Mutating an antibody Fv against a Bacteroides SH3 beta-barrel protein

The target is an SH3 beta-barrel fold-containing protein from Bacteroides: MKKNFRHDVMSLAHRIFSLAQMSWSIALKKAWLIVKLITKMHKGVASFQYQKTDGSIRSAQGTLLKSITDLLVNGNGKSNDKTVAYFDIEKQAFRCFKIENILTIA

The starting Fv, with VH and VL each numbered sequentially: VH: QVQLQESGPGLVKPSETLSLTCTVSGGSISGYTWSWIRQPPGKGLEWIGYILSKELIRYNPSLKSRVTISVDTSKKQFSLKLSSVTAADTAVYYCAREDVRRDIRGLGIWGQGTMVTVSS VL: QSALTQPASVSGSPGQSITISCTGTSSNIGRDNNVSWYQQHPGKAPKFMIYDVSKRPSGVSNRFSGSKSGNTASLTISGLQAEDEADYYCSSRSSSGELAFGGGTKLTVL

Predicted complex (target, then binder):
Amino acid sequence: MKKNFRHDVMSLAHRIFSLAQMSWSIALKKAWLIVKLITKMHKGVASFQYQKTDGSIRSAQGTLLKSITDLLVNGNGKSNDKTVAYFDIEKQAFRCFKIENILTIA
Amino acid sequence: QVQLQESGPGLVKPSETLSLTCTVSGGSISGYTWSWIRQPPGKGLEWIGYILSKELIRYNPSLKSRVTISVDTSKKQFSLKLSSVTAADTAVYYCAREDVRRDIRGLGIWGQGTMVTVSS
Amino acid sequence: QSALTQPASVSGSPGQSITISCTGTSSNIGRDNNVSWYQQHPGKAPKFMIYDVSKRPSGVSNRFSGSKSGNTASLTISGLQAEDEADYYCSSRSSSGELAFGGGTKLTVL
């Protein structure tokens, strides 16, 4: 049925808090951003920002629409408990980022 | 090996709908972005739009209100419809392919183009 | 009005090198390595020459090279030959996925 978003957010916040040196309130905020972003991307194209592993900031437009994932994904670009995968509209390819590196959602 | 061929009427009356088809031979439909581009005589290239899936279509904002792009997977065809045409829509129309699976970001394969004239 | 600015024409002598510029903004060329170049001979469809700023597709001569600095991309053609006489277009994809072409540059080989 419907996911328990509170449980998902709390689990994610604990993971972010354990992986990165930040306050609990910031980890919780980032967890809510991740859940909101994934929900939006399953419904269409979302705009968001994250910090890349090289320290630079990416402003991206991305999607997880089933019609895209069914056509292009053969196991590549799958999310896991530490990363978010998405189809990047500008790059025309799947990209991913670490959950703790989410910055904003438009 | 993979070939694209545009087809459709070469002459369209003003206010009517321009309708073109791009037929794909020798290759797969899946995993590619399919674009339409036009070039008025003596002028530069103008991107019209692309389709990756029925849920992911993008159009040039200047044409968005008049353009529809669609795909027929069983026939390996991509279609362009441009409504309410005027003389300004007279151009050579191209279809082209971008290979998103191999991360080759550009229009790698082009059709030969078809001239469409809008005239009474 | 083209979103990307190219000179209307350039010329060079056989054996020389020339460079064609393509100037955009920080929201396209300056933002990402999303730049491609196309060669078009009269009456023919464009041919894919360069992608991702500097990469050559299979079958394209290494006489063609690309680079960028800030908001300006460049196509350099070395060892000019008569067959290089053509129109050249740059292209970039915006953050929302929209393609744009430069206005085109006519290359004349003298």
């Amino acid at each position: 049925m419907k996911k328990n978003f509170r449980h998902d957010v709390m689990s994610l916040a604990h993971r972010i808090f354990s992986l990165a040196q930040m306050s609990w309130s910031i980890a919780l905020k980032k967890a809510w951003l991740i859940v909101k972003l994934i929900t939006k991307m399953h419904k269409g194209v979302a705009s968001f920002q994250y910090q890349k592993t090289d320290g630079s900031i990416r402003s991206a437009q991305g999607t997880l629409l089933k019609s895209i994932t069914d056509l292009l994904v053969n196991g590549n670009g799958k999310s896991n408990d530490k990363t978010v995968a998405y189809f990047d509209i500008e790059k025309q390819a799947f990209r991913c980022f670490k959950i703790e590196n989410i910055l904003t959602i438009a | 090996q993979v070939q694209l061929q545009e087809s459709g009427p070469g002459l369209v009356k003003p206010s009517e709908t321009l309708s073109l088809t791009c037929t794909v031979s020798g290759g797969s439909i899946s995993g590619y972005t399919w674009s339409w581009i036009r070039q008025p005589p003596g002028k530069g290239l103008e991107w019209i739009g692309y389709i990756l899936s029925k849920e992911l279509i993008r159009y040039n904002p200047s044409l968005k209100s008049r353009v529809t792009i669609s795909v027929d997977t069983s026939k390996k065809q991509f279609s362009l419809k441009l409504s309410s045409v005027t003389a300004a829509d007279t151009a050579v129309y191209y279809c082209a392919r971008e290979d998103v699976r191999r991360d080759i970001r550009g229009l790698g394969i082009w059709g030969q183009g078809t001239m469409v004239t809008v005239s009474s | 009005q083209s979103a990307l600015t190219q000179p209307a024409s350039v010329s060079g002598s056989p054996g020389q090198s020339i460079t064609i510029s393509c100037t955009g903004t920080s929201s396209n060329i300056g933002r990402d390595n999303n730049v491609s170049w196309y060669q078009q001979h009269p009456g023919k469809a464009p041919k894919f020459m360069i992608y991702d700023v500097s990469k050559r597709p299979s079958g394209v001569s290494n006489r063609f090279s690309g680079s960028k600095s800030g908001n300006t991309a460049s196509l350099t053609i070395s060892g000019l030959q008569a067959e290089d006489e053509a129109d050249y277009y740059c292209s970039s994809r915006s953050s929302s996925g929209e393609l744009a072409f430069g206005g085109g540059t006519k290359l004349t080989v003298l």

Every structure and effect described here comes from a computational prediction of the interface, not from measurement.

1. What does VH p.Gly31Tyr + VH p.Leu56Arg do? Result: The pair is predicted to be strongly deleterious. VH Gly31 only grazes target Leu72, while VH Leu56 rests against target Ile68, Phe87 and Ile89. The variant cannot be placed reliably. A charge in that hydrophobic patch is a plausible cause, though the bulky tyrosine may contribute.

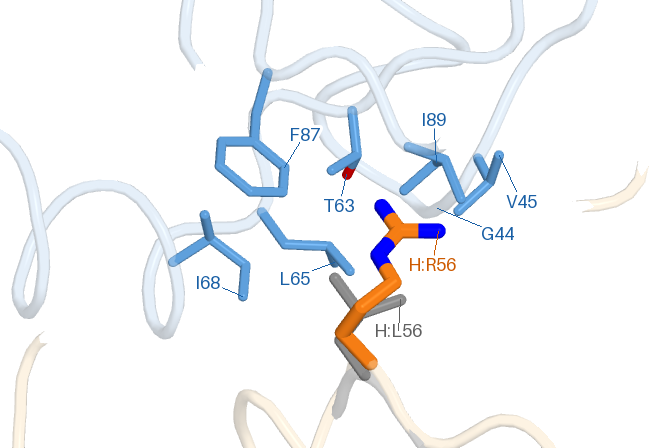
VH p.Leu56Arg overlaid on the parent pose, with the old side chain gray, the new one orange and target residues, including Ile68, Phe87 and Ile89, blue. The close-ups each come from a single predicted structure, whose polar contacts are dashed; some don't hold up in repeat predictions, and the text doesn't count them.

2. How does VH p.Glu55Tyr + VL p.Asn34Tyr fare? Result: It comes out behind in the prediction. VH Glu55 lies against target Leu65 and hydrogen-bonds to target Ser67, and VL Asn34 skims target Glu90. Tyrosine may be unable to keep that hydrogen bond, but the variant's binding geometry is too uncertain to tell.

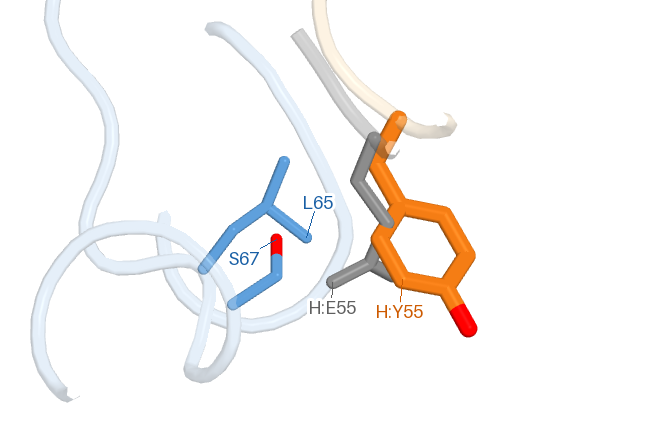
VH p.Glu55Tyr beside target Leu65 and Ser67.

3. What follows from VL p.Asp32Trp + VL p.Ser95Thr? Result: These mutations are predicted to destabilize the complex greatly. VL Asp32 forms salt bridges with target Arg58 and Lys91, whereas VL Ser95 makes only marginal contact. No dependable pose emerges, perhaps because a large, uncharged ring cannot pair with those basic residues.

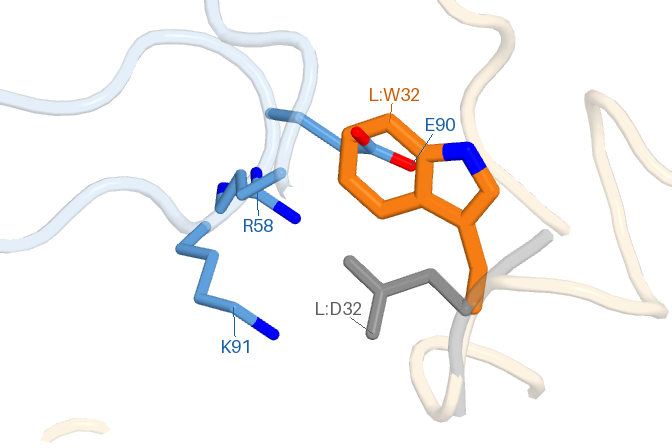
VL p.Asp32Trp overlaid on the parent pose, with target Arg58, Glu90 and Lys91.

4. What about VL p.Arg31Gly + VL p.Asn34Asp + VL p.Gly97Gln? Result: The predicted effect is strongly negative, and the pose is unresolved. Glycine cannot make the salt bridge from VL Arg31 to target Glu90, and the new aspartate may repel that same glutamate. Glutamine also adds bulk near target Ile89. Any of these could be responsible.

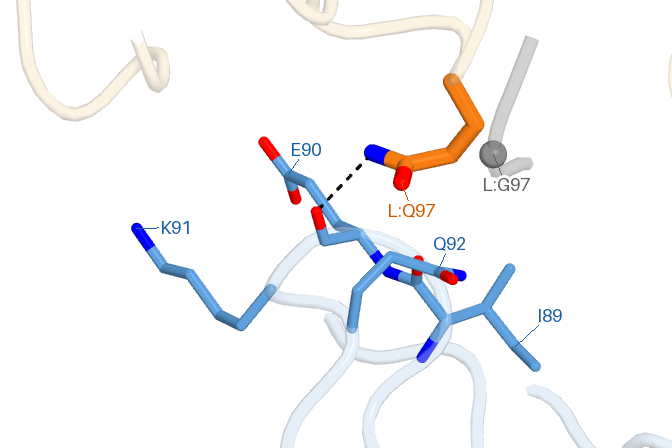
VL p.Gly97Gln near target Ile89, Glu90, Lys91 and Gln92.

5. What happens with VH p.Arg58Tyr + VH p.Asp99Asn + VH p.Asp103Glu? Result: The trio is predicted to be beneficial and gives the new parent sequence. Where VH Arg58 brushed target Val45, tyrosine sits against target Ile89. The longer VH Glu103 settles on target Ala93, and VH residue 99 has no lasting contact in either form. VH Leu56 shifts from target Ile89 to Val45, and VH Tyr50 loses its hydrogen bond to target Gln92. Better nonpolar packing may outweigh that loss.

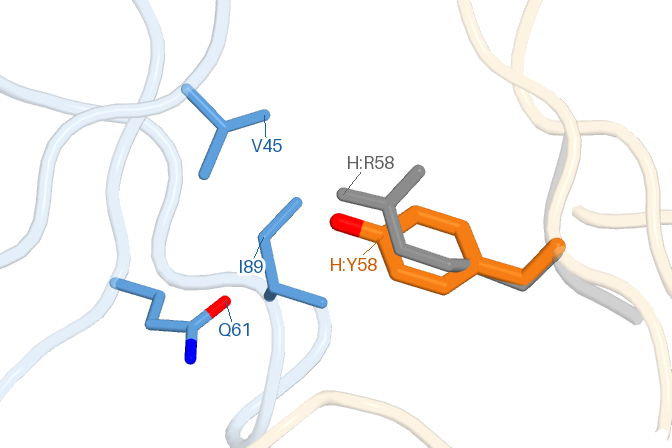
VH p.Arg58Tyr with target Val45, Gln61 and Ile89.

6. How does VH p.Glu55Gln + VL p.Arg93Tyr compare with the parent sequence? Result: It falls far behind in the prediction. In the parent, VH Glu55 hydrogen-bonds to target Ser67, and VL Arg93 lies along target Glu90 and Gln92. Both mutations remove a charge, but without a trustworthy pose their new contacts are unknown.

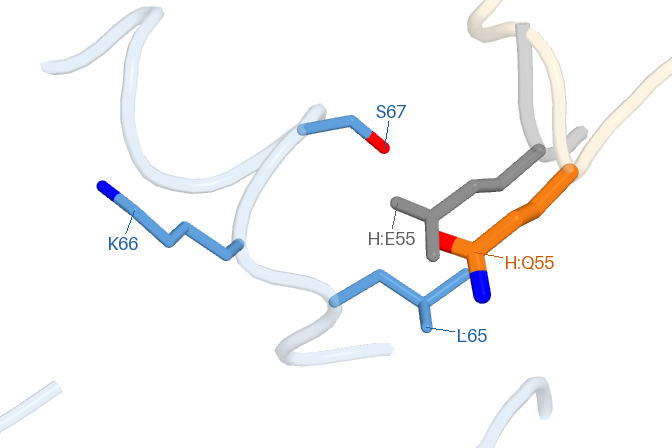
VH p.Glu55Gln near target Leu65, Lys66 and Ser67.

7. What is the effect of VH p.Tyr58Arg + VH p.Glu103Asp? Result: This partial reversal of step 5 is predicted to be deleterious. The two positions give up their packing against target Ile89 and Ala93, although VH Tyr50 regains its bond to target Gln92. Since VH Asn99 stays, the comparison suggests that VH Tyr58, VH Glu103 or both are useful.

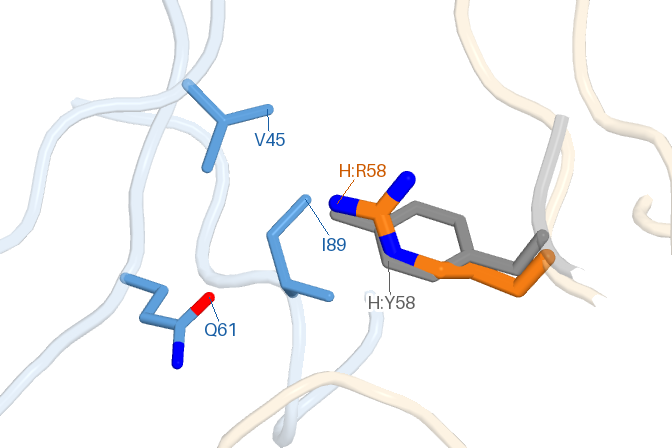
VH p.Tyr58Arg with target Val45, Gln61 and Ile89.

8. What does VH p.Val100Leu + VL p.Asn33Tyr do? Result: The step is predicted to be neutral and is not kept. Like valine, VH Leu100 leans on target Phe87, and it also reaches target Gln92. VL residue 33 loses a faint contact with target Lys91. Either aliphatic side chain appears to suit the aromatic surface.

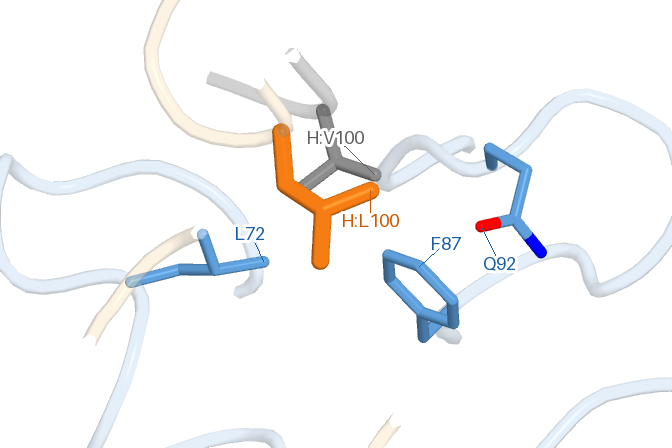
VH p.Val100Leu with target Leu72, Phe87 and Gln92.

9. How does VH p.Lys54Pro + VH p.Gly108Asp fare? Result: It comes out ahead in the prediction, and both mutations are carried forward. Neither position holds a contact with the target, before or after. Elsewhere, VH Thr33 loses a hydrogen bond to target Gln92 and VH Glu55 its packing against target Leu65. The contacts do not explain the gain, which might reflect loop shape or stiffness.

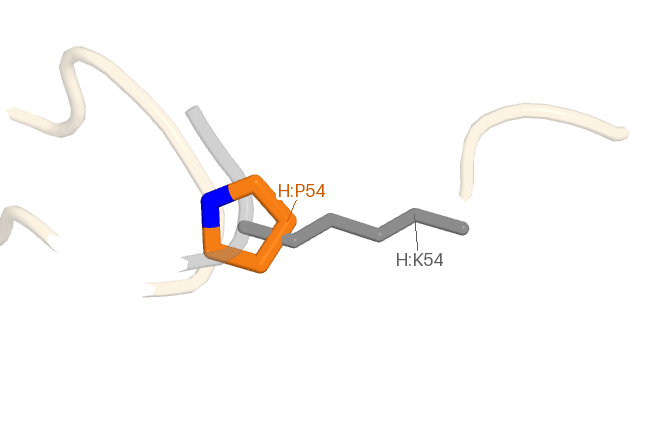
VH p.Lys54Pro, with no target residue near enough to show.

10. What about VH p.Glu98Asn + VL p.Arg93Tyr? Result: The prediction is about level, so the parent sequence stays. VH residue 98 still just grazes target Gln92, while VL Tyr93 keeps the packing against target Gln92 but not Glu90. New hydrogen bonds elsewhere may offset losses such as the salt bridge from VL Asp32 to target Arg58. Tolerance of this tyrosine casts suspicion on VH p.Glu55Gln in step 6, though the backgrounds differ.

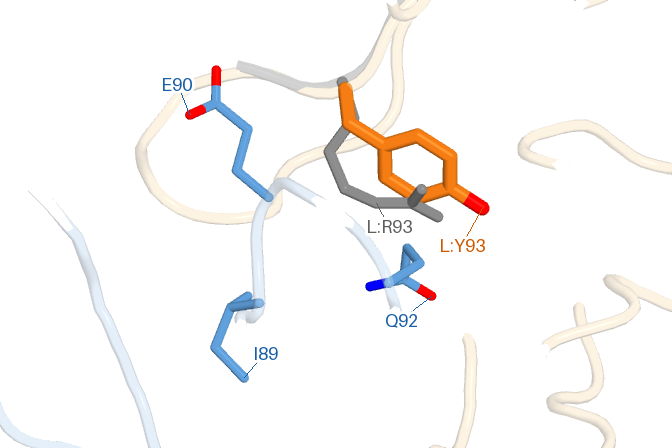
VL p.Arg93Tyr beside target Ile89, Glu90 and Gln92.

11. What follows from VL p.Asn28Asp + VL p.Asn34Ser? Result: The pair is predicted to stabilize the complex and joins the parent sequence. Neither new residue engages the target steadily. VH Arg105 moves its hydrogen bond from the backbone of target Lys91 to that of Glu90 and no longer lies close to target Arg95, while VL Asp32 loses its salt bridge to target Arg58. The benefit may be indirect, perhaps through reduced charge repulsion.

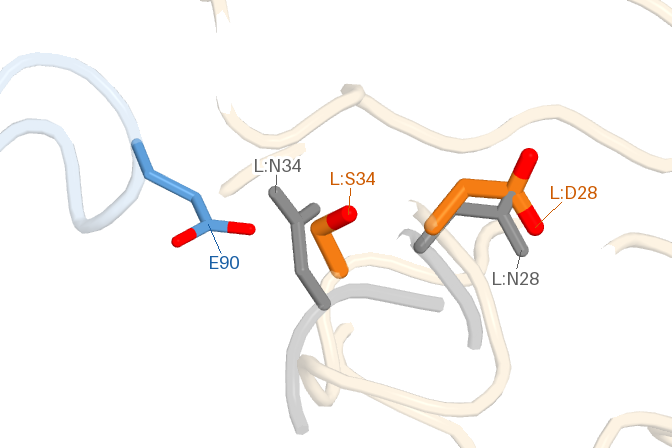
VL p.Asn28Asp + VL p.Asn34Ser with target Glu90.

12. What happens with VH p.Leu52Lys + VL p.Gly97Ala? Result: A large negative effect is predicted, with no reliable placement of the binder. VH Leu52 covers target Ile68 and Phe87, so lysine would probably bury a charge, echoing step 1. Crowding at VL residue 97, near target Ile89, is also possible.

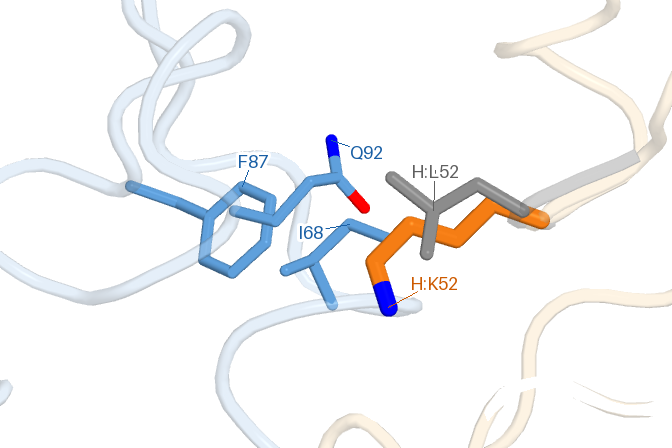
VH p.Leu52Lys with target Ile68, Phe87 and Gln92.

13. How does VH p.Glu98Ile + VH p.Glu103Tyr compare? Result: It is predicted to be highly deleterious. VH residue 98 loses its light touch on target Gln92, while VH Tyr103 still meets target Ala93. Hydrogen bonds from VH Arg105 to the target Glu90 backbone and from the VL Ser95 backbone to target Gln61 disappear. Removing two acids may unsettle the arginine-rich CDR-H3 loop.

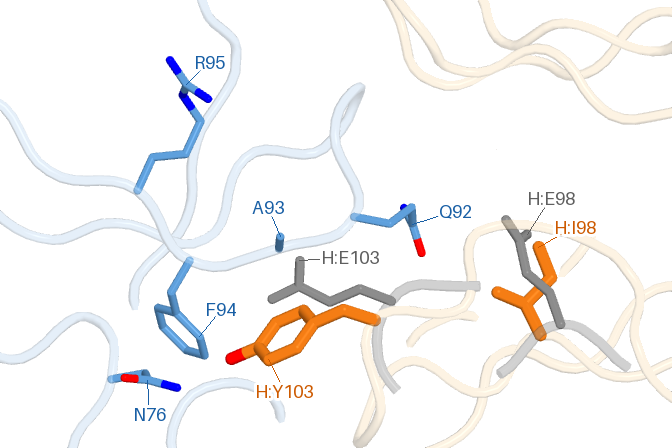
VH p.Glu98Ile + VH p.Glu103Tyr near target Gln92, Ala93 and Arg95.

14. What is the effect of VH p.Arg105Lys + VL p.Ser96Asn? Result: The predicted effect is negative. VH Arg105 bonds to the target Glu90 backbone and lies across target Lys91 and Gln92, whereas lysine only bonds to the target Lys91 backbone. VL residue 96 stays peripheral, though neighbouring VL Ser95 loses its bond to target Gln61. Arginine's broad, flat tip may offer more here than charge alone.

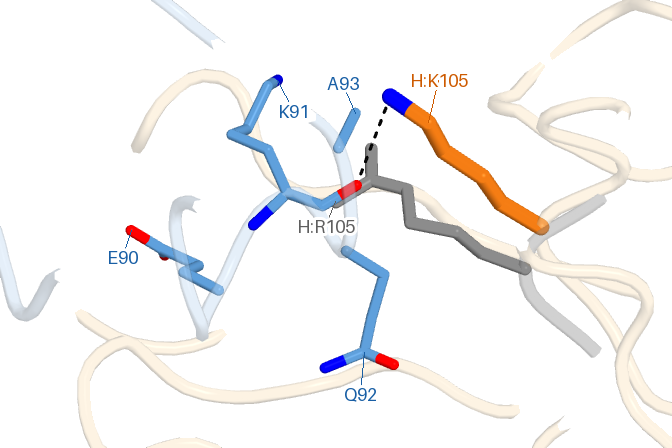
VH p.Arg105Lys with target Glu90, Lys91 and Gln92.

15. What does VH p.Tyr58Arg + VL p.Arg31Ser do? Result: The variant comes out far behind in the prediction. VH residue 58 again loses its close fit with target Ile89. VL Ser31 hydrogen-bonds to target Glu90 but lacks arginine's salt bridge there and its bond to the target Ser59 backbone. The drop is larger than in step 7, which suggests a role for VL Arg31 without isolating it.

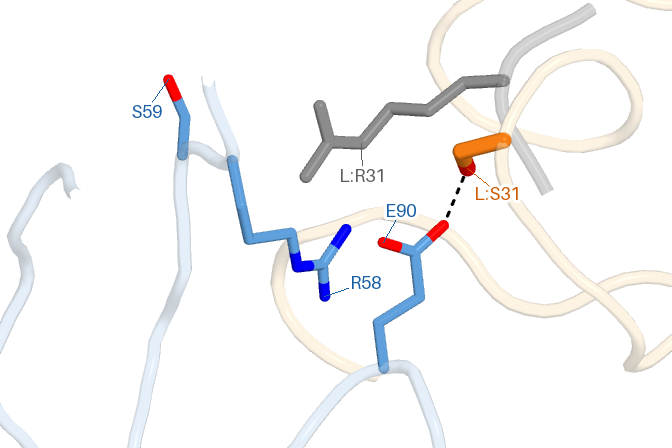
VL p.Arg31Ser with target Arg58, Ser59 and Glu90.

The best design carries the mutations of steps 5, 9 and 11 and is predicted to be far ahead of the start: VH: QVQLQESGPGLVKPSETLSLTCTVSGGSISGYTWSWIRQPPGKGLEWIGYILSPELIYYNPSLKSRVTISVDTSKKQFSLKLSSVTAADTAVYYCARENVRREIRGLDIWGQGTMVTVSS VL: QSALTQPASVSGSPGQSITISCTGTSSDIGRDNSVSWYQQHPGKAPKFMIYDVSKRPSGVSNRFSGSKSGNTASLTISGLQAEDEADYYCSSRSSSGELAFGGGTKLTVL

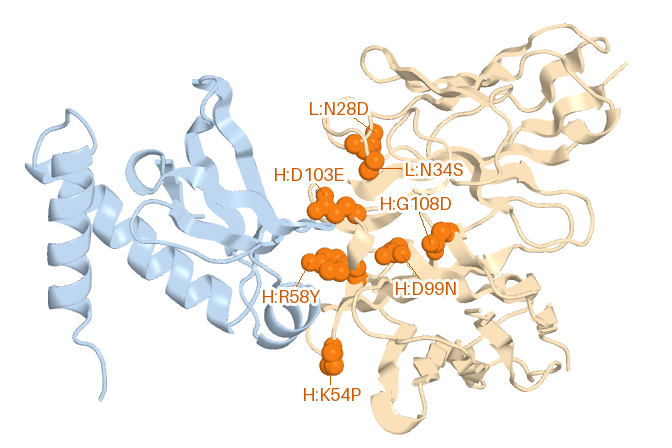
The final complex, with the target pale blue, the binder pale orange and side chains that differ from the start as orange spheres.

What does this target want from a binder? The predictions favor nonpolar side chains over its hydrophobic patch: VH Leu52 and Leu56 against target Leu65, Ile68 and Phe87, a tyrosine ring at VH 58 against target Ile89, and valine or leucine at VH 100 against target Phe87. At the rim, VH Ser53 and Glu55 supply hydrogen bonds to target Ser67, and VH Glu103 reaches target Ala93.

Around target Glu90, Lys91 and Gln92, they favor complementary charges and long side chains. VL Arg31 pairs with target Glu90, VL Asp32 pairs with target Lys91, and VH Arg105 combines packing with a bond to the target backbone. Arginine at VL 93 covers target Gln92, as can tyrosine in one background.

The predictions disfavor positive charges at VH 52, 56 and 58, short side chains at VL 31, a bulky ring at VL 32, and replacing VH Glu55 or VH Arg105. Because every step changes several residues, these preferences for individual positions remain inferences.